The target is a glycerophosphoryl diester phosphodiesterase from Rhodobacterales, or possibly one domain of it. The binding site is built mostly from loops and mixes charged side chains with hydrophobic ones. Facing it is a 75-residue minibinder with two helices.

Target sequence: MKIVDSPLIAHRGASAVSPENTLVAVELAAKMGARWIETDVRLTADGGLVIIHDAMLDRTTSGSGRVISTSTETICGLDAGSWFSPEFANARVPDLRSYLQCVLDCGLSLQLELKENVGREEDLVAAVIAELQTTWPLGDRGLFLSGFSERITRTCAAALPDVPRALATEFLPKDPKARLSEARCQILHVQADVTSPEDLKPYADIEIAVATINDAEMADRFLKAGVTSILSDQVDLLANSPT

Starting binder: MKERILRQMAEVIEELPDAIEEYHRIHRHHHGDREGRRELKDLRNTITRLVAKLIRLLDMYNRASNGDDDDDRRP

Structure prediction before any mutation:
């Protein structure tokens, strides 16, 4: 039985048409018909949690410098939308709590990716788990955690064994089942730019997602090869695909 | 497209020294005990992953630079 019940996960929200990892990107993804959304969470200087992909503030905010070295209050005050378009100048970097509430209010299921700093893995996991236990209706809304670090995924498994996990990988592992077992994960995520649909056909019995696909023909090829879902910046990507 | 790839490569380059610095710290103080050996293995895996990401990004950059315009539309 598949954990993700949609062929598409909205990568950082409706990120092709709005600023990634913002509340407006959540709202727009829901309006456009998404059922699953993906986001990234990082630890701040004061132990808070913010929704941002990069370790640096510079690409997607009005700020500069390292997320881990900046207070939550400072980060959450930054303009997170103008880099995309001036019409989004009021968008801010969300904290995790505000983001989770927005996702719940929009009726979406969530992939939450934990983006660690070396040496702070357990601090990040502990903070995320505490927030999920407070804010997220565990067991009643679709949720899985993901990460590239087996240290992160194993720590999550120890603290929340009933919440599913995905292991993200840079290259398709030589033995995907063994890697998932070692990482205590149920889902494998692979990179579209180094993985072909043909590479994945032997693994149709594994729940696999492919990131990031913004071409409808390529999405169709991966799904026909048995891939469970694709991560896409274009929420409506599959609506325009030939069946 | 190529600018987005270079930005991602720059992020990896910023993260790699942190991993190496932590490796040296653990090795200097804890390499002889079980917990220290586990942490060093985890750090070697992290360093390997960051290098793998850099290799993947460089490959994407090179394909974009060799005039394959269809690949330039990929994220």
């Amino acid at each position: 039985m598949k954990i993700v019940d949609s062929p598409l996960i909205a990568h950082r929200g409706a990120s092709a048409v709005s600023p990634e990892n913002t509340l407006v990107a959540v709202e727009l993804a829901a309006k456009m018909g998404a059922r699953w959304i993906e986001t990234d969470v990082r630890l701040t200087a004061d132990g808070g949690l913010v929704i941002i992909h990069d370790a640096m503030l510079d690409r997607t905010t009005s700020g500069s410098g390292r997320v881990i070295s900046t207070s939550t209050e400072t980060i959450c005050g930054l303009d997170a939308g103008s880099w995309f378009s001036p019409e989004f100048a009021n968008a801010r970097v969300p904290d995790l709590r505000s983001y989770l509430q927005c996702v719940l209010d929009c009726g979406l299921s969530l992939q939450l990716e934990l983006k660690e700093n070396v040496g702070r893995e357990e601090d990040l996991v502990a903070a995320v788990i505490a927030e999920l236990q407070t804010t997220w209706p565990l067991g009643d809304r679709g949720l899985f955690l993901s990460g590239f670090s087996e240290r992160i995924t194993r720590t999550c498994a120890a603290a929340l064994p009933d919440v599913p996990r995905a292991l993200a990988t840079e290259f398709l592992p030589k033995d995907p089942k063994a890697r998932l077992s070692e990482a205590r994960c149920q889902i494998l995520h692979v990179q579209a730019d180094v993985t072909s649909p043909e590479d994945l056909k032997p693994y149709a019995d594994i729940e696999i997602a492919v990131a990031t696909i913004n071409d409808a023909e390529m999405a169709d090829r991966f799904l026909k090869a048995g891939v469970t879902s694709i991560l896409s910046d274009q929420v409506d990507l599959l609506a325009n695909s030939p069946t | 497209m190529k600018e987005r790839i270079l930005r991602q490569m720059a992020e990896v380059i910023e993260e790699l020294p942190d991993a190496i610095e932590e490796y040296h710290r653990i090795h200097r103080h804890h390499h002889g005990d079980r917990e220290g050996r586990r942490e060093l293995k985890d750090l070697r895996n992290t360093i390997t992953r960051l290098v793998a990401k850099l290799i993947r990004l460089l490959d994407m950059y090179n394909r974009a630079s060799n005039g394959d315009d269809d690949d330039d539309r990929r994220p």

Helix 1 of the binder runs past the target's D54, R59, R66 and V118, while helix 2 reaches E116, F148, R151, E170 and D193. All structures and binding outcomes here are computed, and none has been checked by experiment.

Every mutation is in the binder. Each mutant is built on and compared with the reference, the best design so far.

## Mutant 1: Lysine to arginine

Problem: K53, in helix 2, rests against the target's E170. What does K53R do?

Solution: It ranks better and becomes the reference. R53 still touches E170, but the binder shifts: its R49 now reaches the target's S149, and its R38 moves away from the like-charged R154, although D18 loses a salt bridge to the target's R66. The gain may come from this reseating.

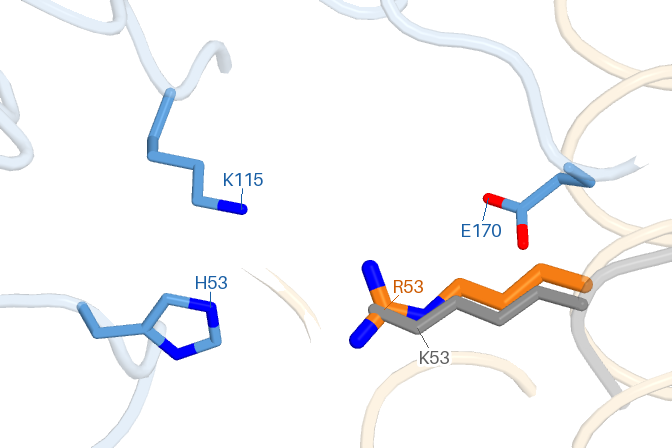
K53R near the target's H53, K115 and E170, with the old side chain in gray, the new one in orange and target residues in blue. Dashes in these pictures mark polar contacts in a single prediction; the text follows the consensus of the predictions, so the two can differ.

## Mutant 2: Four charged residues

Problem: R49 forms a salt bridge with the target's E116 and a hydrogen bond to the F148 backbone. R63 pairs with the target's D193, while E14 and E39 only graze M56 and R151. How do E14R, E39A, R49I and R63M fare together?

Solution: Computed binding goes down sharply, and no reliable pose emerges. Isoleucine and methionine cannot replace the arginines' salt bridges, a plausible cause, though the four mutations cannot be separated.

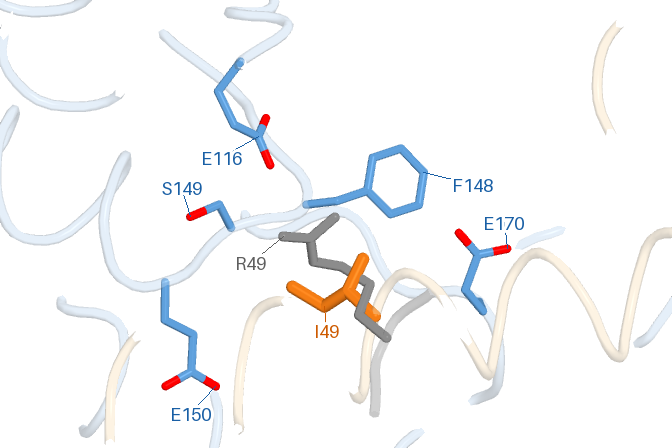
R49I, overlaid on the earlier pose, with the target's E116, F148, S149 and E170.

## Mutant 3: Both helices

Problem: Besides R49 at the target's E116, this mutant changes E14 and I55, which brush the target's M56 and F171, and R74, which makes a backbone hydrogen bond with its R12. What follows from E14F, R49E, I55V and R74M?

Solution: The mutant ranks far worse and cannot be placed with confidence. R49E would set one negative charge against another at E116, making it the leading suspect.

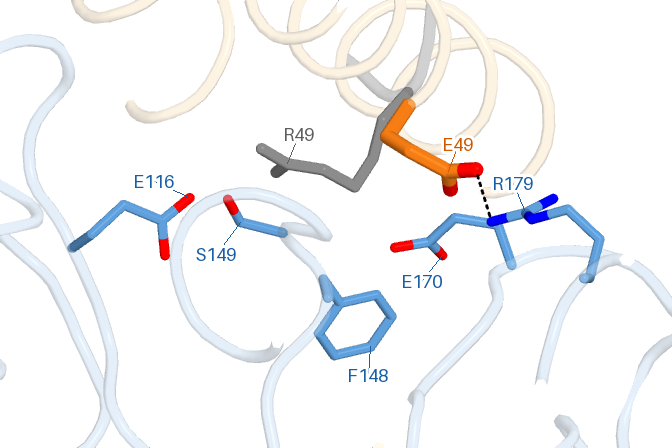
R49E with the target's E116, F148, S149, E170 and R179.

## Mutant 4: Positions 11 and 46

Problem: E11 lies on the target's A55 and M56, near the like-charged D54. T46 just reaches the target's V118. Do E11S and T46R help or hurt?

Solution: The pair is expected to hurt badly, even though the new contacts look attractive. S11 hydrogen bonds to the backbone of the target's A55 and M56, and R46 pairs with its E116. But the pose shifts, and R49 loses its hydrogen bond to the target's F148. Perhaps the new arginine crowds the existing one.

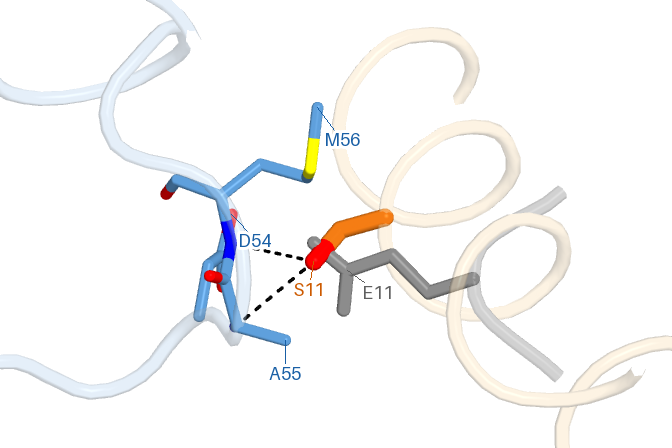
E11S beside the target's D54, A55 and M56.

## Mutant 5: Both ends

Problem: R7 sits against the target's R59 and E11 near its D54, both like-charge pairings. At the far end, R74 makes its backbone hydrogen bond with the target's R12, and P75 touches H53 and A211. What about R7L, E11S, R74L and P75S?

Solution: This mutant is predicted to bind more tightly, and all four mutations carry forward. L7 lies on the target's R59, S11 bonds to the A55 and M56 backbone, L74 keeps the R12 bond, and S75 hydrogen bonds to Q191. Relief of charge repulsion along helix 1 is a likely contributor. The presence of E11S here also points to T46R as the trouble in mutant 4.

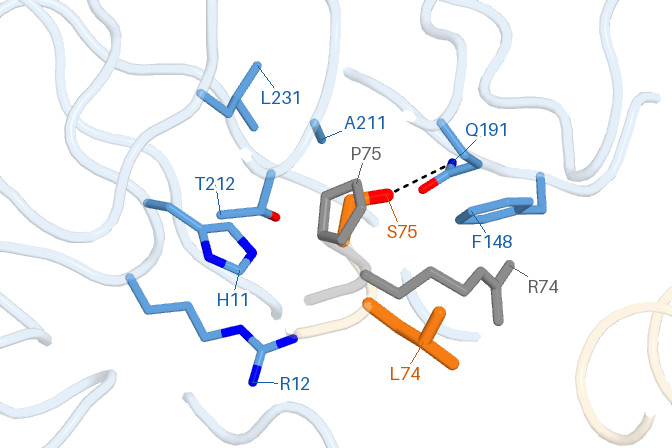
P75S and R74L near the target's R12, Q191, A211 and T212.

## Mutant 6: Four arginines

Problem: R4 touches the target's R59 and W83, R38 is near its R154, R49 pairs with E116, and R73 with D233. What happens with R4Q, R38Q, R49Y and R73G?

Solution: Computed binding falls steeply, leaving no dependable pose. Tyrosine could stack on the target's F148 but has no positive charge for E116. R49 is again a suspect, and again not the only change.

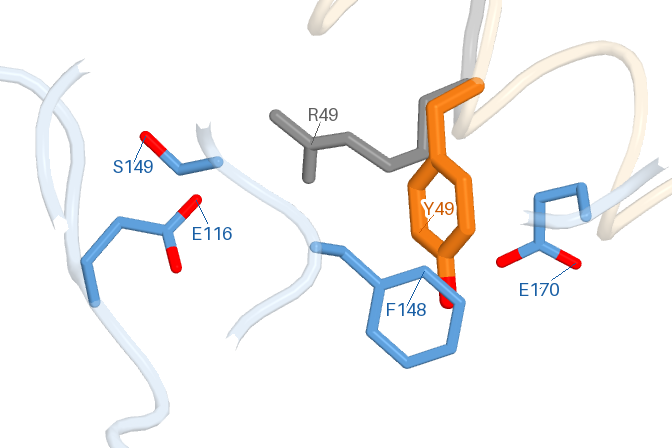
R49Y, superimposed on the earlier pose, with the target's E116, F148, S149 and E170.

## Mutant 7: Three acids and a methionine

Problem: D42 forms a salt bridge with the target's R154. E14 rests on the target's M56, M60 on its D193, and D71 has no lasting contact. How do E14F, D42V, M60K and D71E rank?

Solution: They rank worse. F14 stays on the target's M56, but V42 only skims R151, and neither K60 nor E71 holds a contact. Losing the R154 salt bridge is a reasonable explanation, though the other mutations may share the blame.

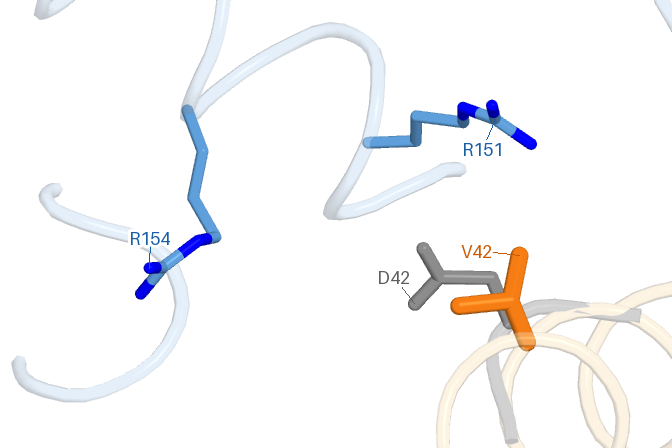
D42V facing the target's R151 and R154.

## Mutant 8: Around position 42

Problem: Next to D42, which pairs with the target's R154, L43 leans on V118. I13 and D72 have no steady partners. What is the effect of I13A, D42E, L43T and D72G?

Solution: The set is predicted to be neutral, so the reference stays. T43 nearly lets go of the target's V118, while E42 keeps the R154 salt bridge and also touches R151. Taken with mutant 7, this suggests that charge matters more than length at position 42.

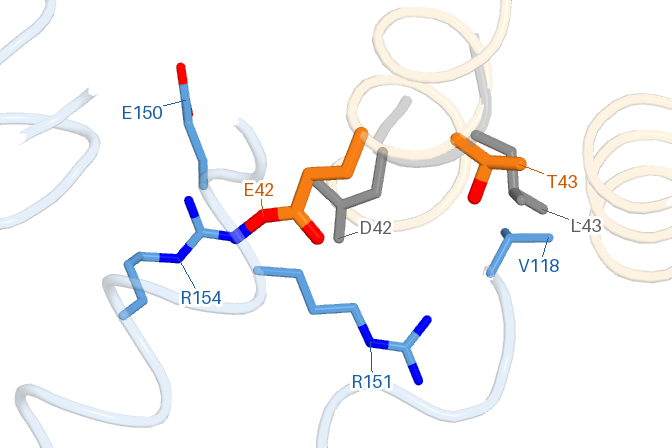
D42E and L43T with the target's V118, E150, R151 and R154.

## Mutant 9: Position 74

Problem: L74 meets the target through a backbone hydrogen bond with R12. Does L74H matter?

Solution: The ranking is about the same. H74 makes no persistent contact, so that bond appears dispensable.

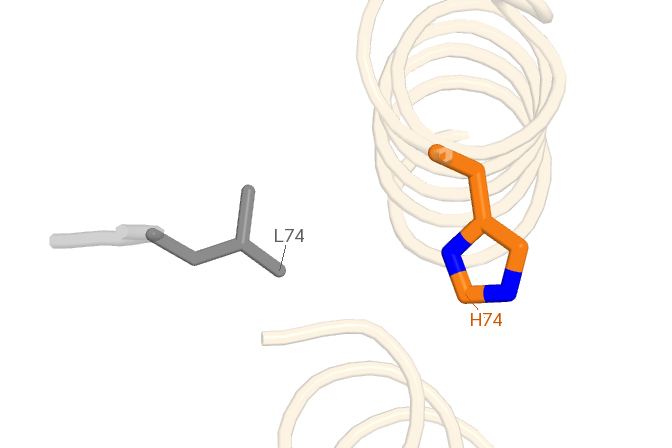
L74H, with the old binder overlaid on the new pose and no target residue close enough to draw.

## Mutant 10: Charge and bulk

Problem: R56 forms salt bridges with the target's E170 and D193 and a hydrogen bond with Q191. A19 and R63 graze the target's V118 and D193, and L74 bonds to R12. What do A19L, R56E, R63Y and L74F do?

Solution: The mutant is predicted to bind much more weakly. L19 settles on the target's V118, but Y63 and F74 find no partner, and E56 faces the like-charged D193. The binder shifts, also breaking D42's salt bridge to R154. Reversing a charge in so acidic a spot is the likeliest cause.

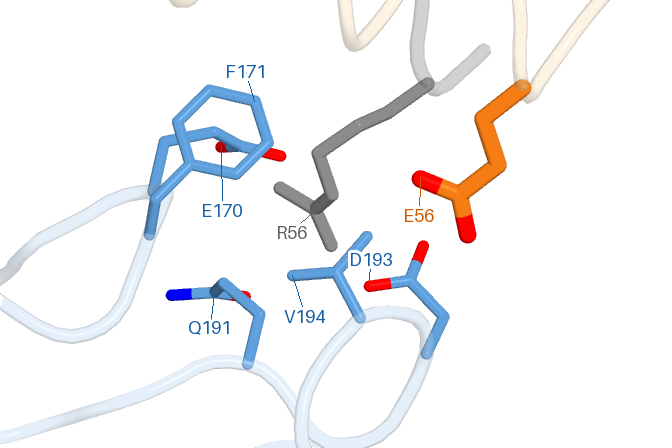
R56E among the target's E170, F171, Q191, D193 and V194.

## Mutant 11: The last residue

Problem: S75 hydrogen bonds to the target's Q191. What does S75L change?

Solution: Computed binding holds steady. L75 has no stable contact, which suggests the serine's bond contributes little, as is common at a flexible chain end.

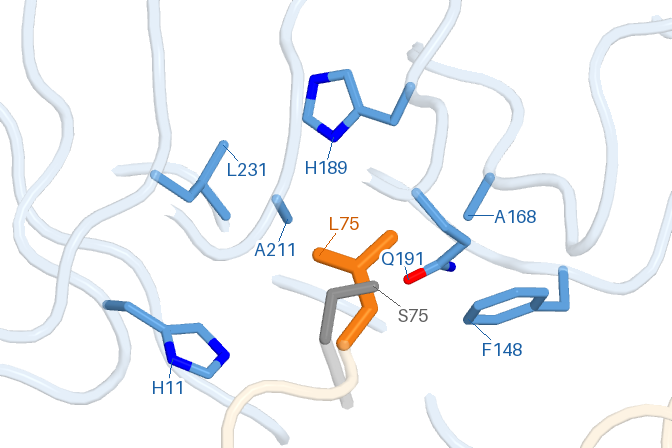
S75L near the target's F148, Q191, A211 and L231.

## Mutant 12: The outer positions

Problem: R4 lies on the target's R59 and W83, and R38 near its R154. R73 pairs with the target's D233, and L74 bonds to R12. How do R4Q, R38K, R73G and L74F fare?

Solution: Together they are predicted to be neutral. Q4 hydrogen bonds to the target's R59 and still touches W83, while the other three make no steady contact. Since R4Q and R73G are tolerated here, R49Y looks more responsible for mutant 6, although R38Q is not cleared.

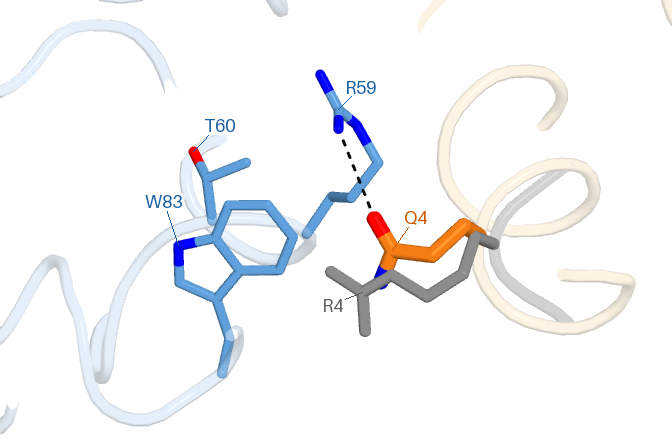
R4Q beside the target's R59, T60 and W83.

## Mutant 13: An aromatic at position 4

Problem: R4 hydrogen bonds to the backbone of the target's R59, shares its charge, and touches W83. Is R4Y any different?

Solution: It ranks level with the reference. Y4 covers the same target residues and bonds to the W83 backbone instead. Arginine, glutamine and tyrosine all seem able to fill this spot.

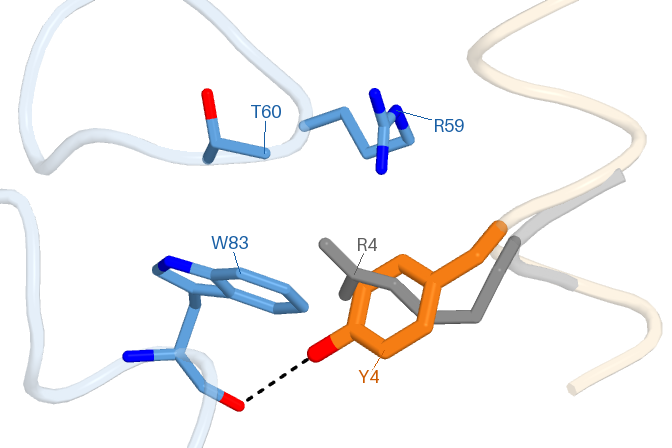
R4Y with the target's R59, T60 and W83.

## Mutant 14: The middle of helix 1

Problem: E14 rests on the target's M56, and P17 has no regular contact. What comes of E14V and P17A?

Solution: Computed binding goes up, and this becomes the reference. V14 touches the target's M56 and R66, while A17 stays off the interface. Elsewhere, the binder's E15 and E39 gain salt bridges to the target's R42 and R151. Valine may suit the greasy methionine, and removing a proline may regularize the helix. Either could explain the gain.

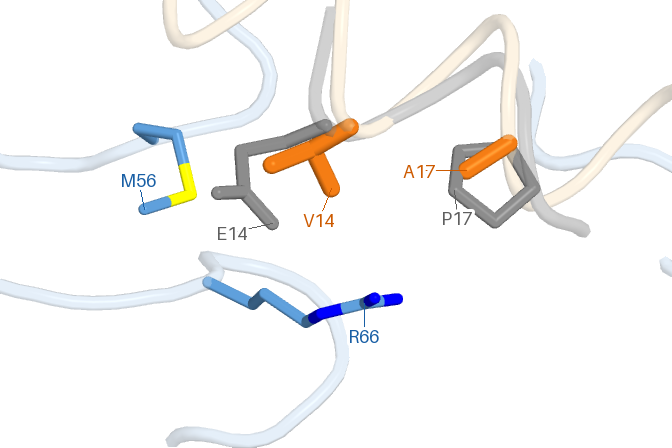
E14V and P17A with the target's M56 and R66.

## Mutant 15: Positions 39 and 64

Problem: E39 now pairs with the target's R151, and A64 has no steady partner. Do E39K and A64V alter the prediction?

Solution: Predicted binding is essentially unchanged. K39 only brushes R151, V64 remains unpartnered, and the binder's R73 picks up hydrogen bonds to the target's S15. The lost salt bridge is apparently minor or offset.

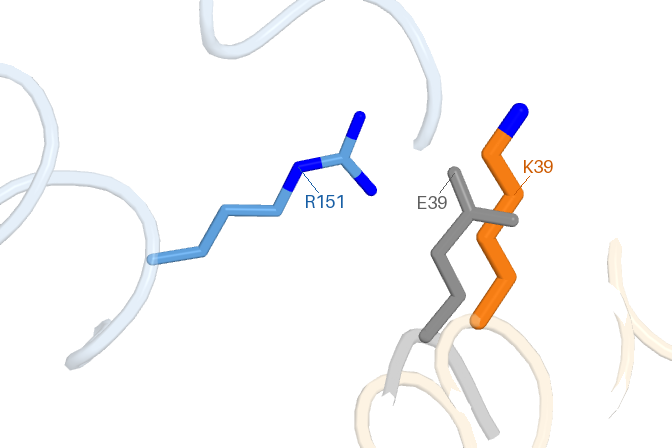
E39K near the target's R151.

## Mutant 16: Position 22

Problem: E22 lies against the target's hydrophobic V118. What does E22F do?

Solution: It is expected neither to help nor to hurt, and the reference stands. F22 covers the target's V118 and G119, but the contacts do not explain why this brings no gain.

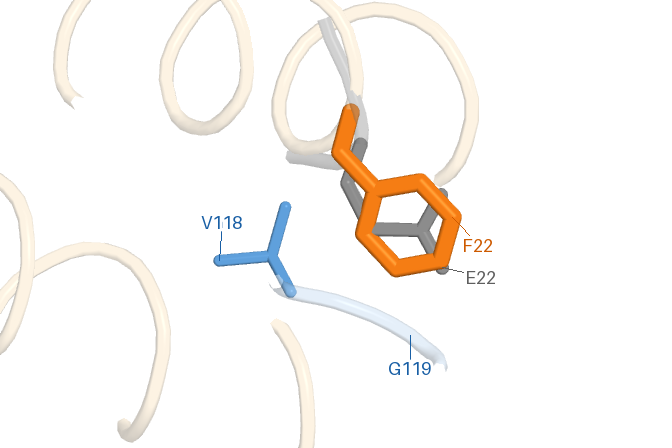
E22F against the target's V118 and G119.

## Mutant 17: Along the interface

Problem: E15 pairs with the target's R42, and R49 with its E116. A19 and M60 lightly touch the target's V118 and D193. What is the result of E15D, A19I, R49V and M60H?

Solution: The combination is predicted to be strongly deleterious, with no trustworthy pose. Valine can make neither the salt bridge nor the side-chain hydrogen bond of R49, and the shorter D15 may also fall short of its partner.

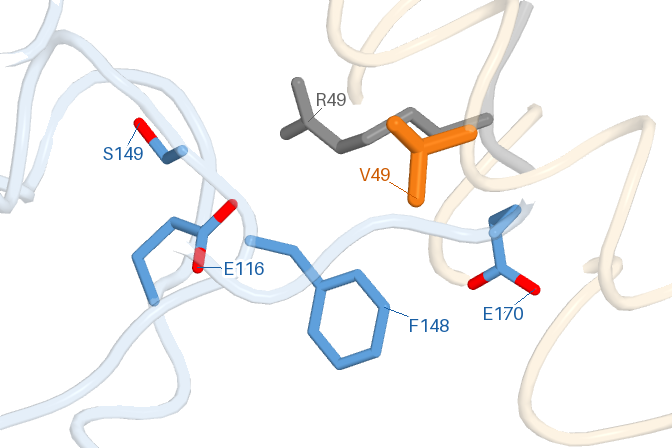
R49V, placed on the earlier pose, with the target's E116, F148, S149 and E170.

## What the target wants

The best design is mutant 14, carrying R7L, E11S, E14V, P17A, K53R, R74L and P75S. It ranks far better than the start, and its interface is predicted with confidence.

Final binder: MKERILLQMASVIVELADAIEEYHRIHRHHHGDREGRRELKDLRNTITRLVARLIRLLDMYNRASNGDDDDDRLS

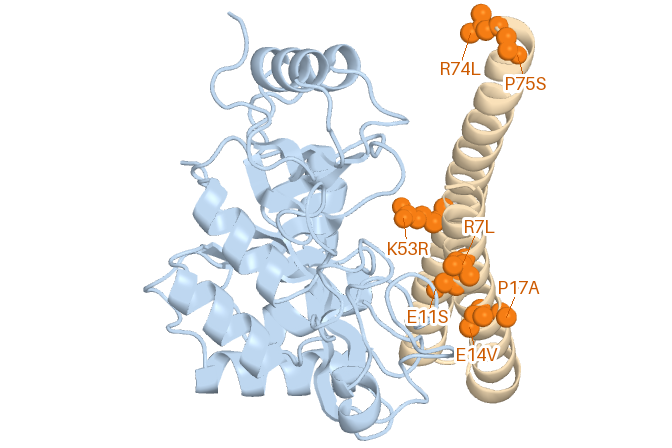
The final complex, with the target in pale blue, the binder in pale orange and side chains that differ from the start as orange spheres.

On helix 2, the predictions favor arginines facing the target's acids: R49 at E116 and the F148 backbone, R53 at E170, and R56 between E170 and D193. Every mutant that replaces R49 or R56 ranks far worse, though each carries other mutations too. An acid of either length appears to suit position 42, opposite the target's R154.

On helix 1, they favor uncharged residues along the target's loop from D54 to R59: leucine at 7, serine at 11 and valine at 14, with alanine in place of proline at 17. These arrive in groups, so their individual worth is uncertain. Binder positions 4, 22, 39 and 73 to 75 look tolerant.

The predictions argue against removing or reversing the charges at binder positions 42, 49 and 56, and against adding an arginine at 46, where a new salt bridge seems to disturb the contacts of R49.